# Designing a nanobody against a bacterial DUF2249 protein

The target is a bacterial DUF2249 domain-containing protein: MSSNPNASNNEPTPVDLRPLAPPQRHATVFAALDALETGGTFVLINDHAPLPLLRRIEETWPDAFRIEFLRDGPEVWQVAIERTA

The starting nanobody, numbered sequentially rather than by an antibody scheme, is: QVQLVESGGGVVQPGRSLRLSCAASGFTFSIYDMGWYRQAPGKQRELVASIRSLTGRTNYADSVKGRFTISRDNSKNTMYLQMNSLKPEDTAVYYCAKAGGLLHGEPDYWGQGTQVTVSS

Computed backbone of the complex, before any changes:
Amino acid sequence: MSSNPNASNNEPTPVDLRPLAPPQRHATVFAALDALETGGTFVLINDHAPLPLLRRIEETWPDAFRIEFLRDGPEVWQVAIERTA
Amino acid sequence: QVQLVESGGGVVQPGRSLRLSCAASGFTFSIYDMGWYRQAPGKQRELVASIRSLTGRTNYADSVKGRFTISRDNSKNTMYLQMNSLKPEDTAVYYCAKAGGLLHGEPDYWGQGTQVTVSS
């Protein structure tokens, strides 16, 4: 018996980074991405475009992730990061 | 609304140069990967060059490496393709494309294209 009526959507719950200090934001995201299975998606919420974080992801794991902006500001940024390899 | 407008195409002799421009509007230009594609008569549209927004990393089709240079100017919301040492094989309609995401994103918007003709 399904215990979650939204299970068929398979949407990850966004992780809100805004309460965290910048080093903790990077650490939280990197740990989540390192554990992510191929085909899995991690979603974050931030108070600005997290460009340094996204650049570091691309440099650390070239060609391993697809990154999409679900919301692109001006006050709230929501970023989906899907593991493709 | 996303708009991509190419310009700078024309008819040139082999060995000459052209610079294409793509003026972008309707989205936050600086955070999306961009690319140039081309389609010659009777052929499928092919990637010519791409440029990543975050790292500036560029990628080129083998047929244009060393001759073409892609660049972007985020302050002008404009992408460029410098095409040097043009050959008749470069004759095609050139399209500006916006990726739908970063890293391996498929294009989701295209410009109308600009004709480049290289003939003696």

All structures and mutation effects here are computed predictions, not measurements.

1. Were the binder to carry L103R in CDR3, how would it fare against the target? Likely worse than the starting design, which remains the parent sequence. A hydrophobic leucine becomes a long, positively charged arginine. Neither version is placed reliably on the target, so there are no contacts to explain the drop.

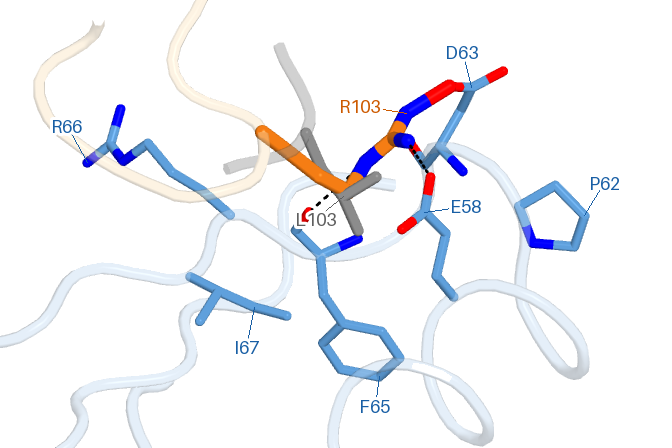
L103R, with the old side chain in gray, the new one in orange, and target residues including E58, R66 and I67 in blue. Here and below, any dashes link polar atoms that lie close in one sampled model; a bond that most other predictions lack is treated as absent in the text.

2. Is G100H in CDR3 a mutation I'd regret ordering? Not really; predicted binding is about the same. Histidine adds a polar ring where glycine has no side chain, but the nanobody still has no clear docking position. The parent sequence keeps its glycine.

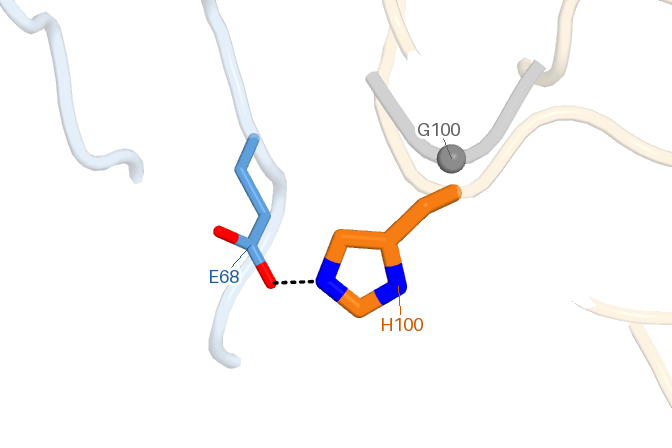
G100H beside target residue E68.

3. Consider L54F in the binder's CDR2. Does it raise, lower or preserve binding? It lowers it, according to the prediction. The side chain stays hydrophobic but becomes larger and aromatic. With both complexes uncertain, the cause is unclear, and leucine stays.

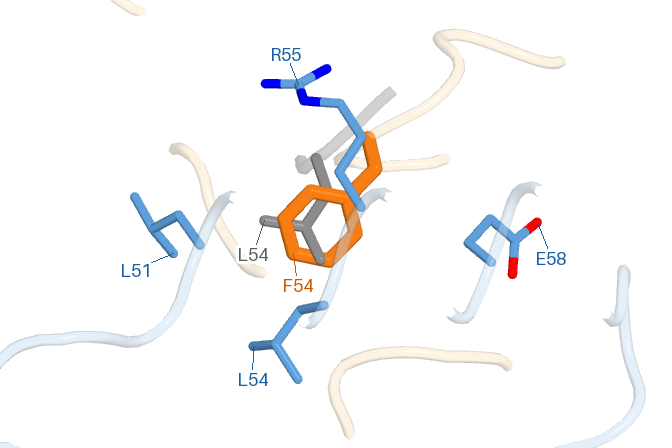
The binder's L54F with target residues L51, L54, R55 and E58.

4. Do I31L in CDR1 and G101F in CDR3 together reduce affinity? Yes, predicted affinity decreases. One mutation moves a side-chain branch, while the other puts a bulky ring on a flexible backbone position. There is no dependable interface to apportion the blame, and neither is kept.

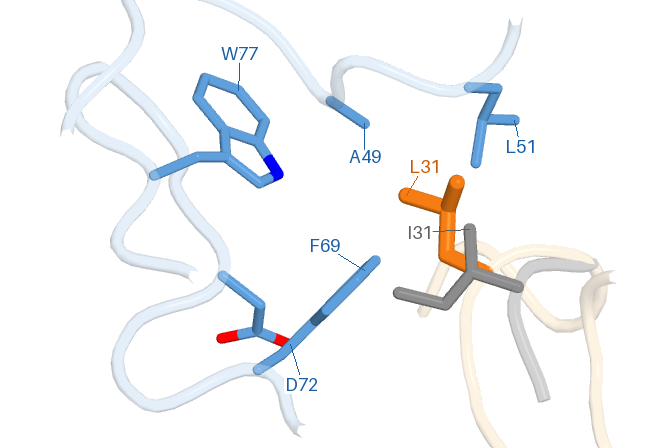
I31L with target residues including F69, D72 and W77.

5. How would a binder carrying I31M compare with the parent sequence? It is expected to bind less well. Methionine keeps this CDR1 position hydrophobic but is longer and more flexible than isoleucine. The binding geometry stays unresolved and offers no explanation, and the mutation is dropped.

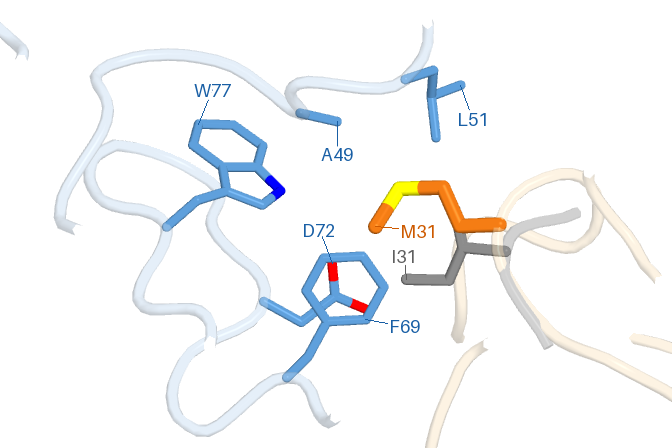
I31M with target residues including L51, F69 and W77.

6. Would I regret ordering R52N with H104M? Not especially; computed binding hardly moves. The pair removes a positive charge from CDR2 and trades a polar ring in CDR3 for a hydrophobic chain. No convincing complex emerges, and the parent sequence is unchanged. A neutral pair can hide opposing effects, so this says little about either mutation alone.

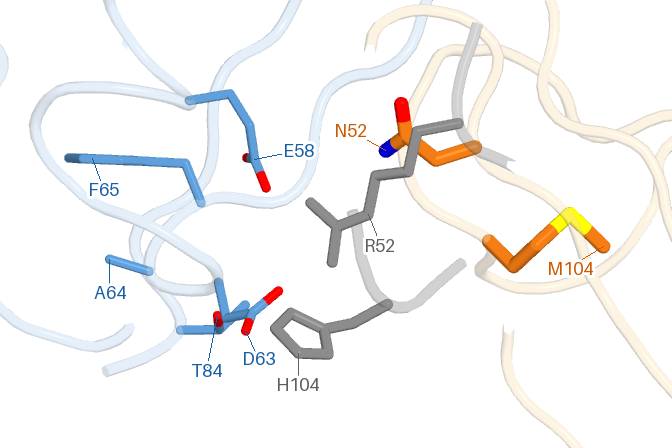
R52N and H104M with target residues including E58, D63 and F65.

7. Take G101L in CDR3. Does binding rise, fall or hold? It falls in the prediction, so glycine stays. This trial and trial 4 both put a large hydrophobic residue here, and both lose ground. The loop may need glycine's small size or flexibility, though there are no trustworthy contacts to support that inference.

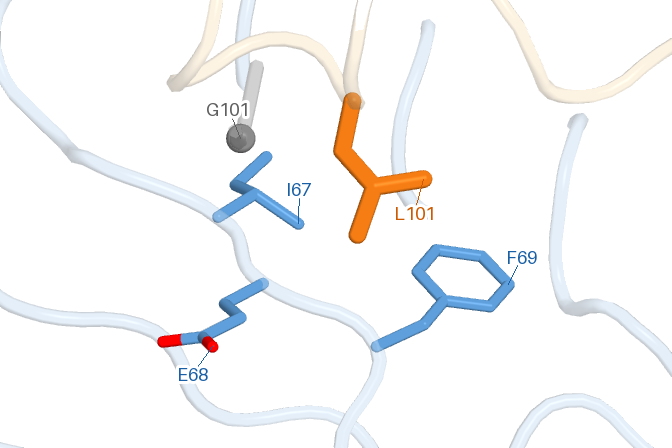
G101L with target residues I67, E68 and F69.

8. Does I31R reduce the binder's affinity? No, modelled affinity seems steady. Going from a hydrophobic to a charged side chain is a big chemical change for CDR1, but with neither design docked convincingly, the tie is weak evidence that arginine suits the target. It is not carried forward.

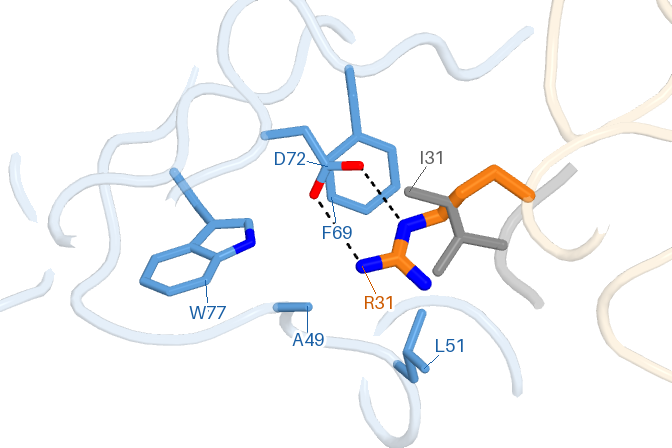
I31R with target residues including F69, D72 and W77.

9. Were the binder to carry both R52K and T55R, how would it fare? Likely worse than the parent sequence. Lysine preserves one positive charge in CDR2, and the new arginine adds another nearby. The nanobody's placement is uncertain before and after, so the loss cannot be traced to either mutation. Both are discarded.

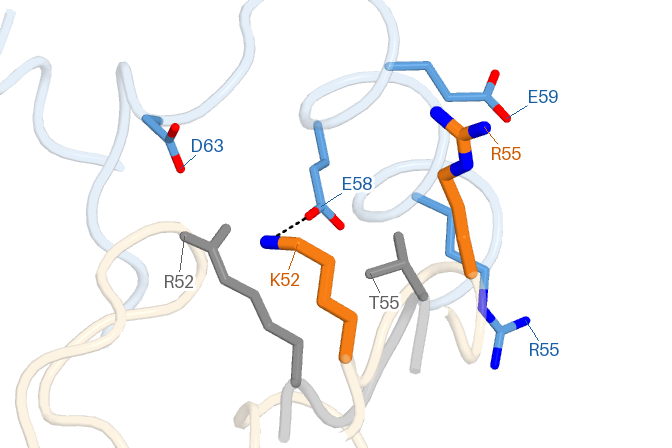
The binder's R52K and T55R with target residues R55, E58, E59 and D63.

10. Is I31W an order I'd regret? Probably; predicted binding gets worse. Tryptophan offers CDR1 a broad aromatic surface, but such a surface generally helps only if it has somewhere to fit. No well-defined interface appears, and isoleucine remains.

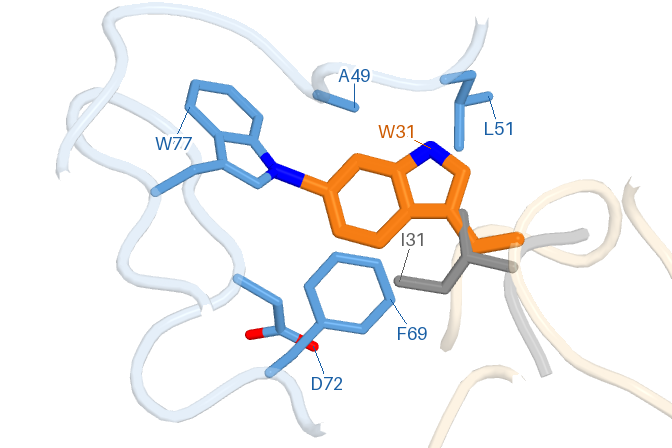
I31W with target residues including L51, F69 and W77.

11. Consider I31F. Does it strengthen, weaken or preserve binding? It is predicted to weaken it, and is set aside. The smaller aromatic ring also leaves the docking unresolved. On this parent sequence, methionine, tryptophan and phenylalanine all trail isoleucine while arginine ties it, a pattern that size alone cannot explain.

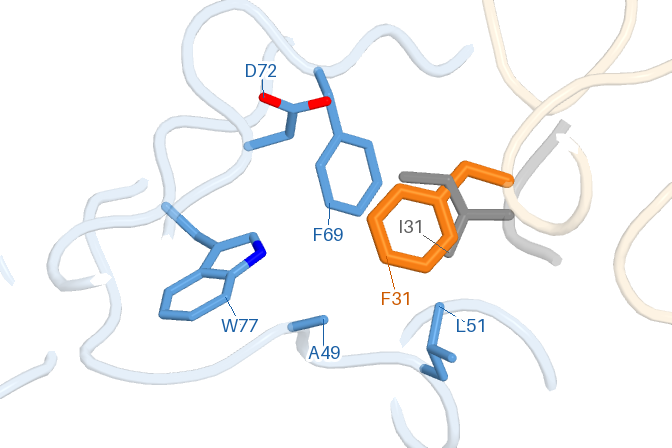
I31F with target residues including L51, F69 and W77.

12. Do G100D and L102P, both in CDR3, reduce affinity? No, predicted affinity increases, and the pair enters the parent sequence. For the first time, the nanobody takes up a well-defined position. Its D100 forms a salt bridge with target R66 and a backbone-to-backbone hydrogen bond with target F69, although it also rests against the like-charged target E68. Binder P102 sits against the hydrophobic target residues I67 and F69. Replacing glycine and introducing proline both restrict a backbone, which may shape the loop to lie along this target strand. The trial cannot separate their contributions.

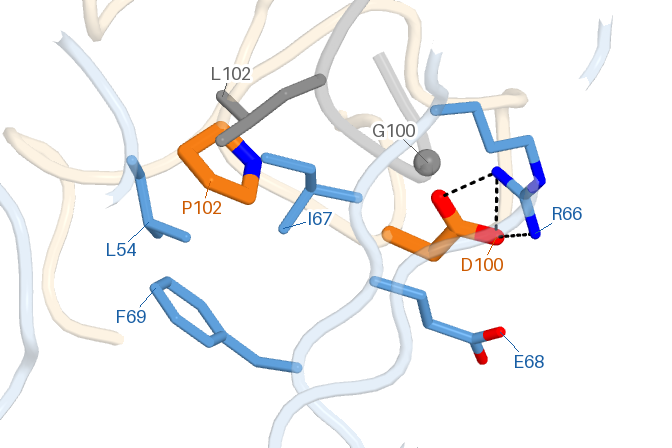
G100D and L102P with target residues L54, R66, I67, E68 and F69.

13. How would the binder fare with P102S and L103Y in CDR3? Likely far worse, so both are rejected. In the parent sequence, P102 touches target I67 and F69, while L103 lies against target E58 and I67 and shares a backbone hydrogen bond with the latter. The variant loses its defined placement. Serine gives up proline's rigidity and nonpolar surface, and tyrosine adds bulk, so either or both could be responsible.

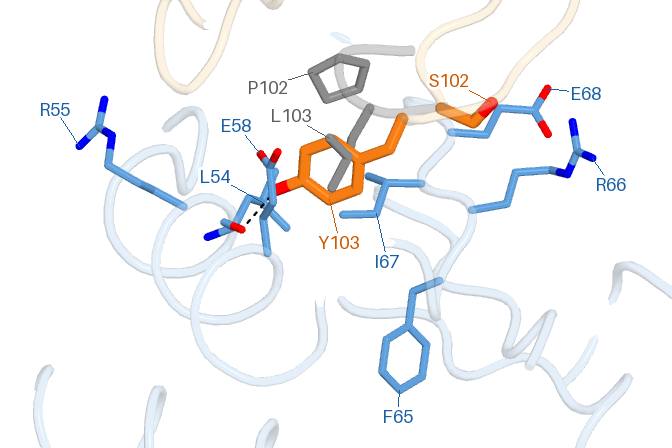
P102S and L103Y with target residues including L54, E58 and I67.

14. Would I regret ordering L103Q by itself? Very probably; computed binding gets much worse. Leucine's contacts with target E58 and I67 give way to an uncertain complex. Glutamine could in principle make the same backbone hydrogen bond, so the loss suggests that leucine's hydrophobic side chain helps hold CDR3 against the strand. L103 stays.

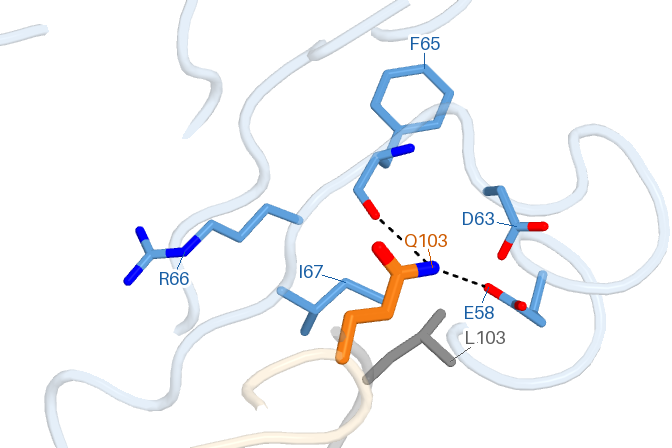
L103Q with target residues including E58, F65 and I67.

15. Consider A99L in CDR3. Does it raise, lower or preserve binding? It raises predicted binding greatly and joins the parent sequence. Neither alanine nor leucine makes a consistent contact with the target, so the contacts do not explain the gain. The larger side chain may pack within the nanobody and support the loop next to D100, but that is conjecture.

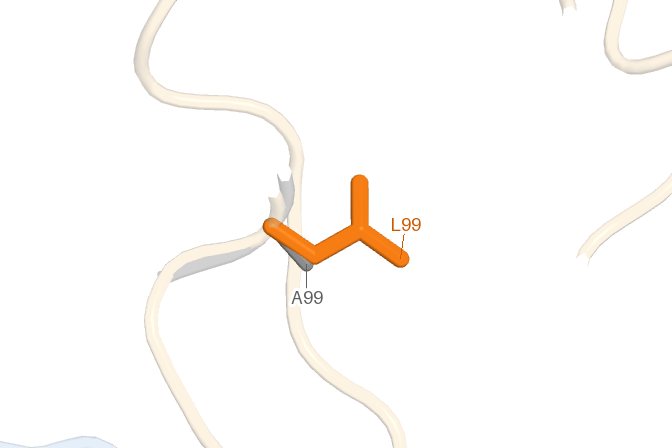
A99L, with no target residue close enough to be drawn.

16. Does G105I in CDR3 reduce affinity? Yes, modelled affinity drops sharply, and glycine is retained. G105 only grazes target R66, yet with isoleucine there the nanobody can no longer be placed reliably. The branched side chain may crowd the interface or prevent a backbone shape that glycine allows.

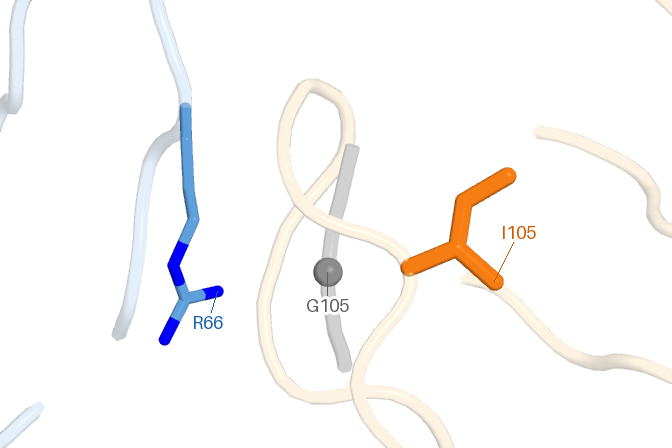
G105I, laid onto the parent sequence's pose, with target residue R66.

17. Were the binder to carry R52S in CDR2, how would it compare? Likely far better, and it becomes the parent sequence. R52 forms salt bridges with target E58 and D63, whereas serine makes no lasting target contact. Elsewhere, binder E106 in CDR3 gains a salt bridge with target R66, and in the new complex binder R57 pairs with target E58 and D63. Perhaps one arginine is enough for that acidic patch, and removing the other lets the loops settle more favorably.

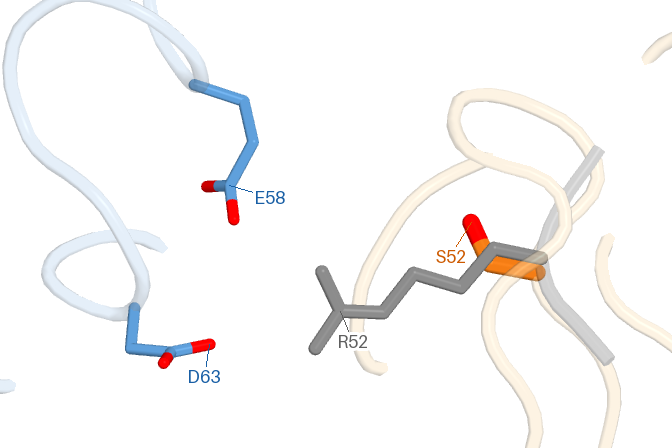
R52S with target residues E58 and D63.

18. Is P102F in CDR3 something I'd regret ordering? Most likely; predicted binding is far weaker, and proline stays. Its compact ring lies against target I67 and F69, and with phenylalanine the docking becomes uncertain. Hydrophobicity alone seems insufficient here. Designs with leucine or serine at this position also lack a defined interface, consistent with a need for proline's shape, though they carry other differences too.

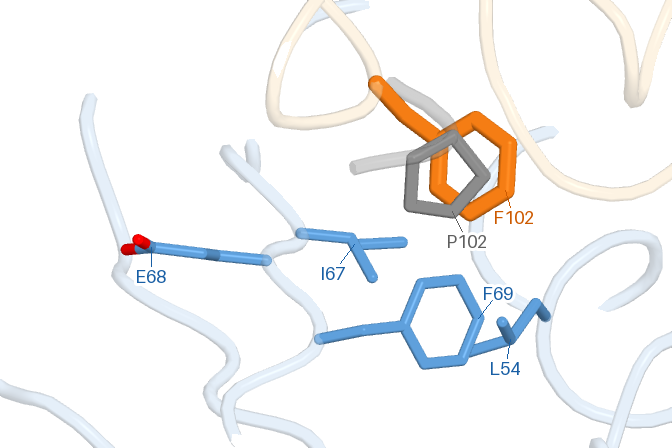
P102F with target residues L54, I67, E68 and F69.

19. Do Y32H in CDR1 and D100F in CDR3 reduce affinity? Yes, expected affinity falls steeply, and neither is kept. Binder Y32 leans on target F69 and D72 and hydrogen-bonds to the latter, while D100 pairs with target R66. The variant has no reliable placement. Histidine may be too short for that hydrogen bond, and phenylalanine cannot form the salt bridge, but their separate costs are unknown.

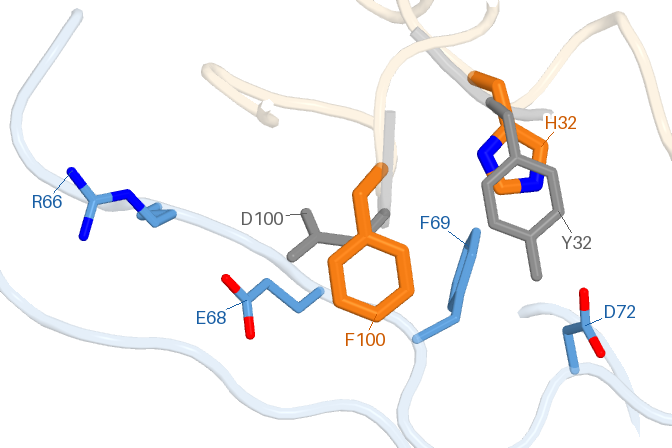
Y32H and D100F with target residues R66, E68, F69 and D72.

The best design overall carries R52S, A99L, G100D and L102P. It has a confidently modelled interface and is predicted to bind far better than the starting nanobody.

Its sequence is: QVQLVESGGGVVQPGRSLRLSCAASGFTFSIYDMGWYRQAPGKQRELVASISSLTGRTNYADSVKGRFTISRDNSKNTMYLQMNSLKPEDTAVYYCAKLDGPLHGEPDYWGQGTQVTVSS

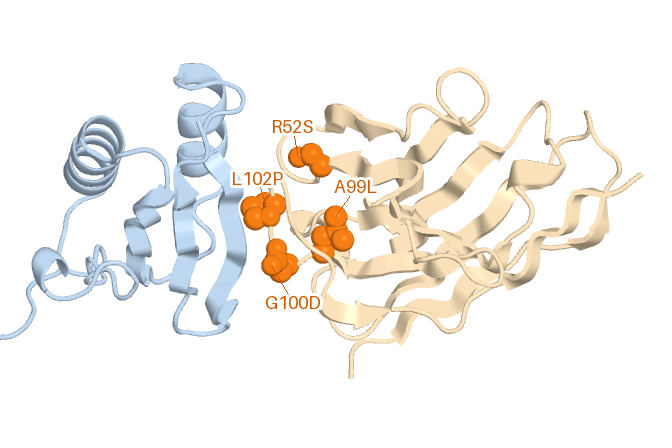
The whole final complex, with the target in pale blue, the binder in pale orange and the side chains that differ from the start as orange spheres.

So what does this target want from a binder? The predictions favor a CDR3 that lies along the target strand from R66 to F69, held by backbone hydrogen bonds from binder positions 100, 103 and 104. Proline at 102 and leucine at 103 supply nonpolar contact around target I67. The acidic D100 and E106 pair with target R66, which H104 also touches. D100 and P102 arrive together, so the gain belongs to the pair.

The other loops complete the modelled interface. In CDR1, hydrophobic I31 meets target F69 and W77, and Y32 offers an aromatic ring to target F69 and a hydrogen bond to target D72. In CDR2, binder L54 rests on the target's helical L54 and R55, and binder R57 supplies a positive charge for target E58 and D63. The predictions also strongly prefer leucine to alanine at binder position 99 and serine to arginine at 52, although neither preferred residue steadily touches the target.

The predictions argue against a bulky aromatic at binder position 102, a polar glutamine at 103, a branched isoleucine in place of G105, and replacing Y32 and D100 together. The cautions against large residues at 101 and substitutions at 31 or 54 are less certain, because they come from designs with no defined interface.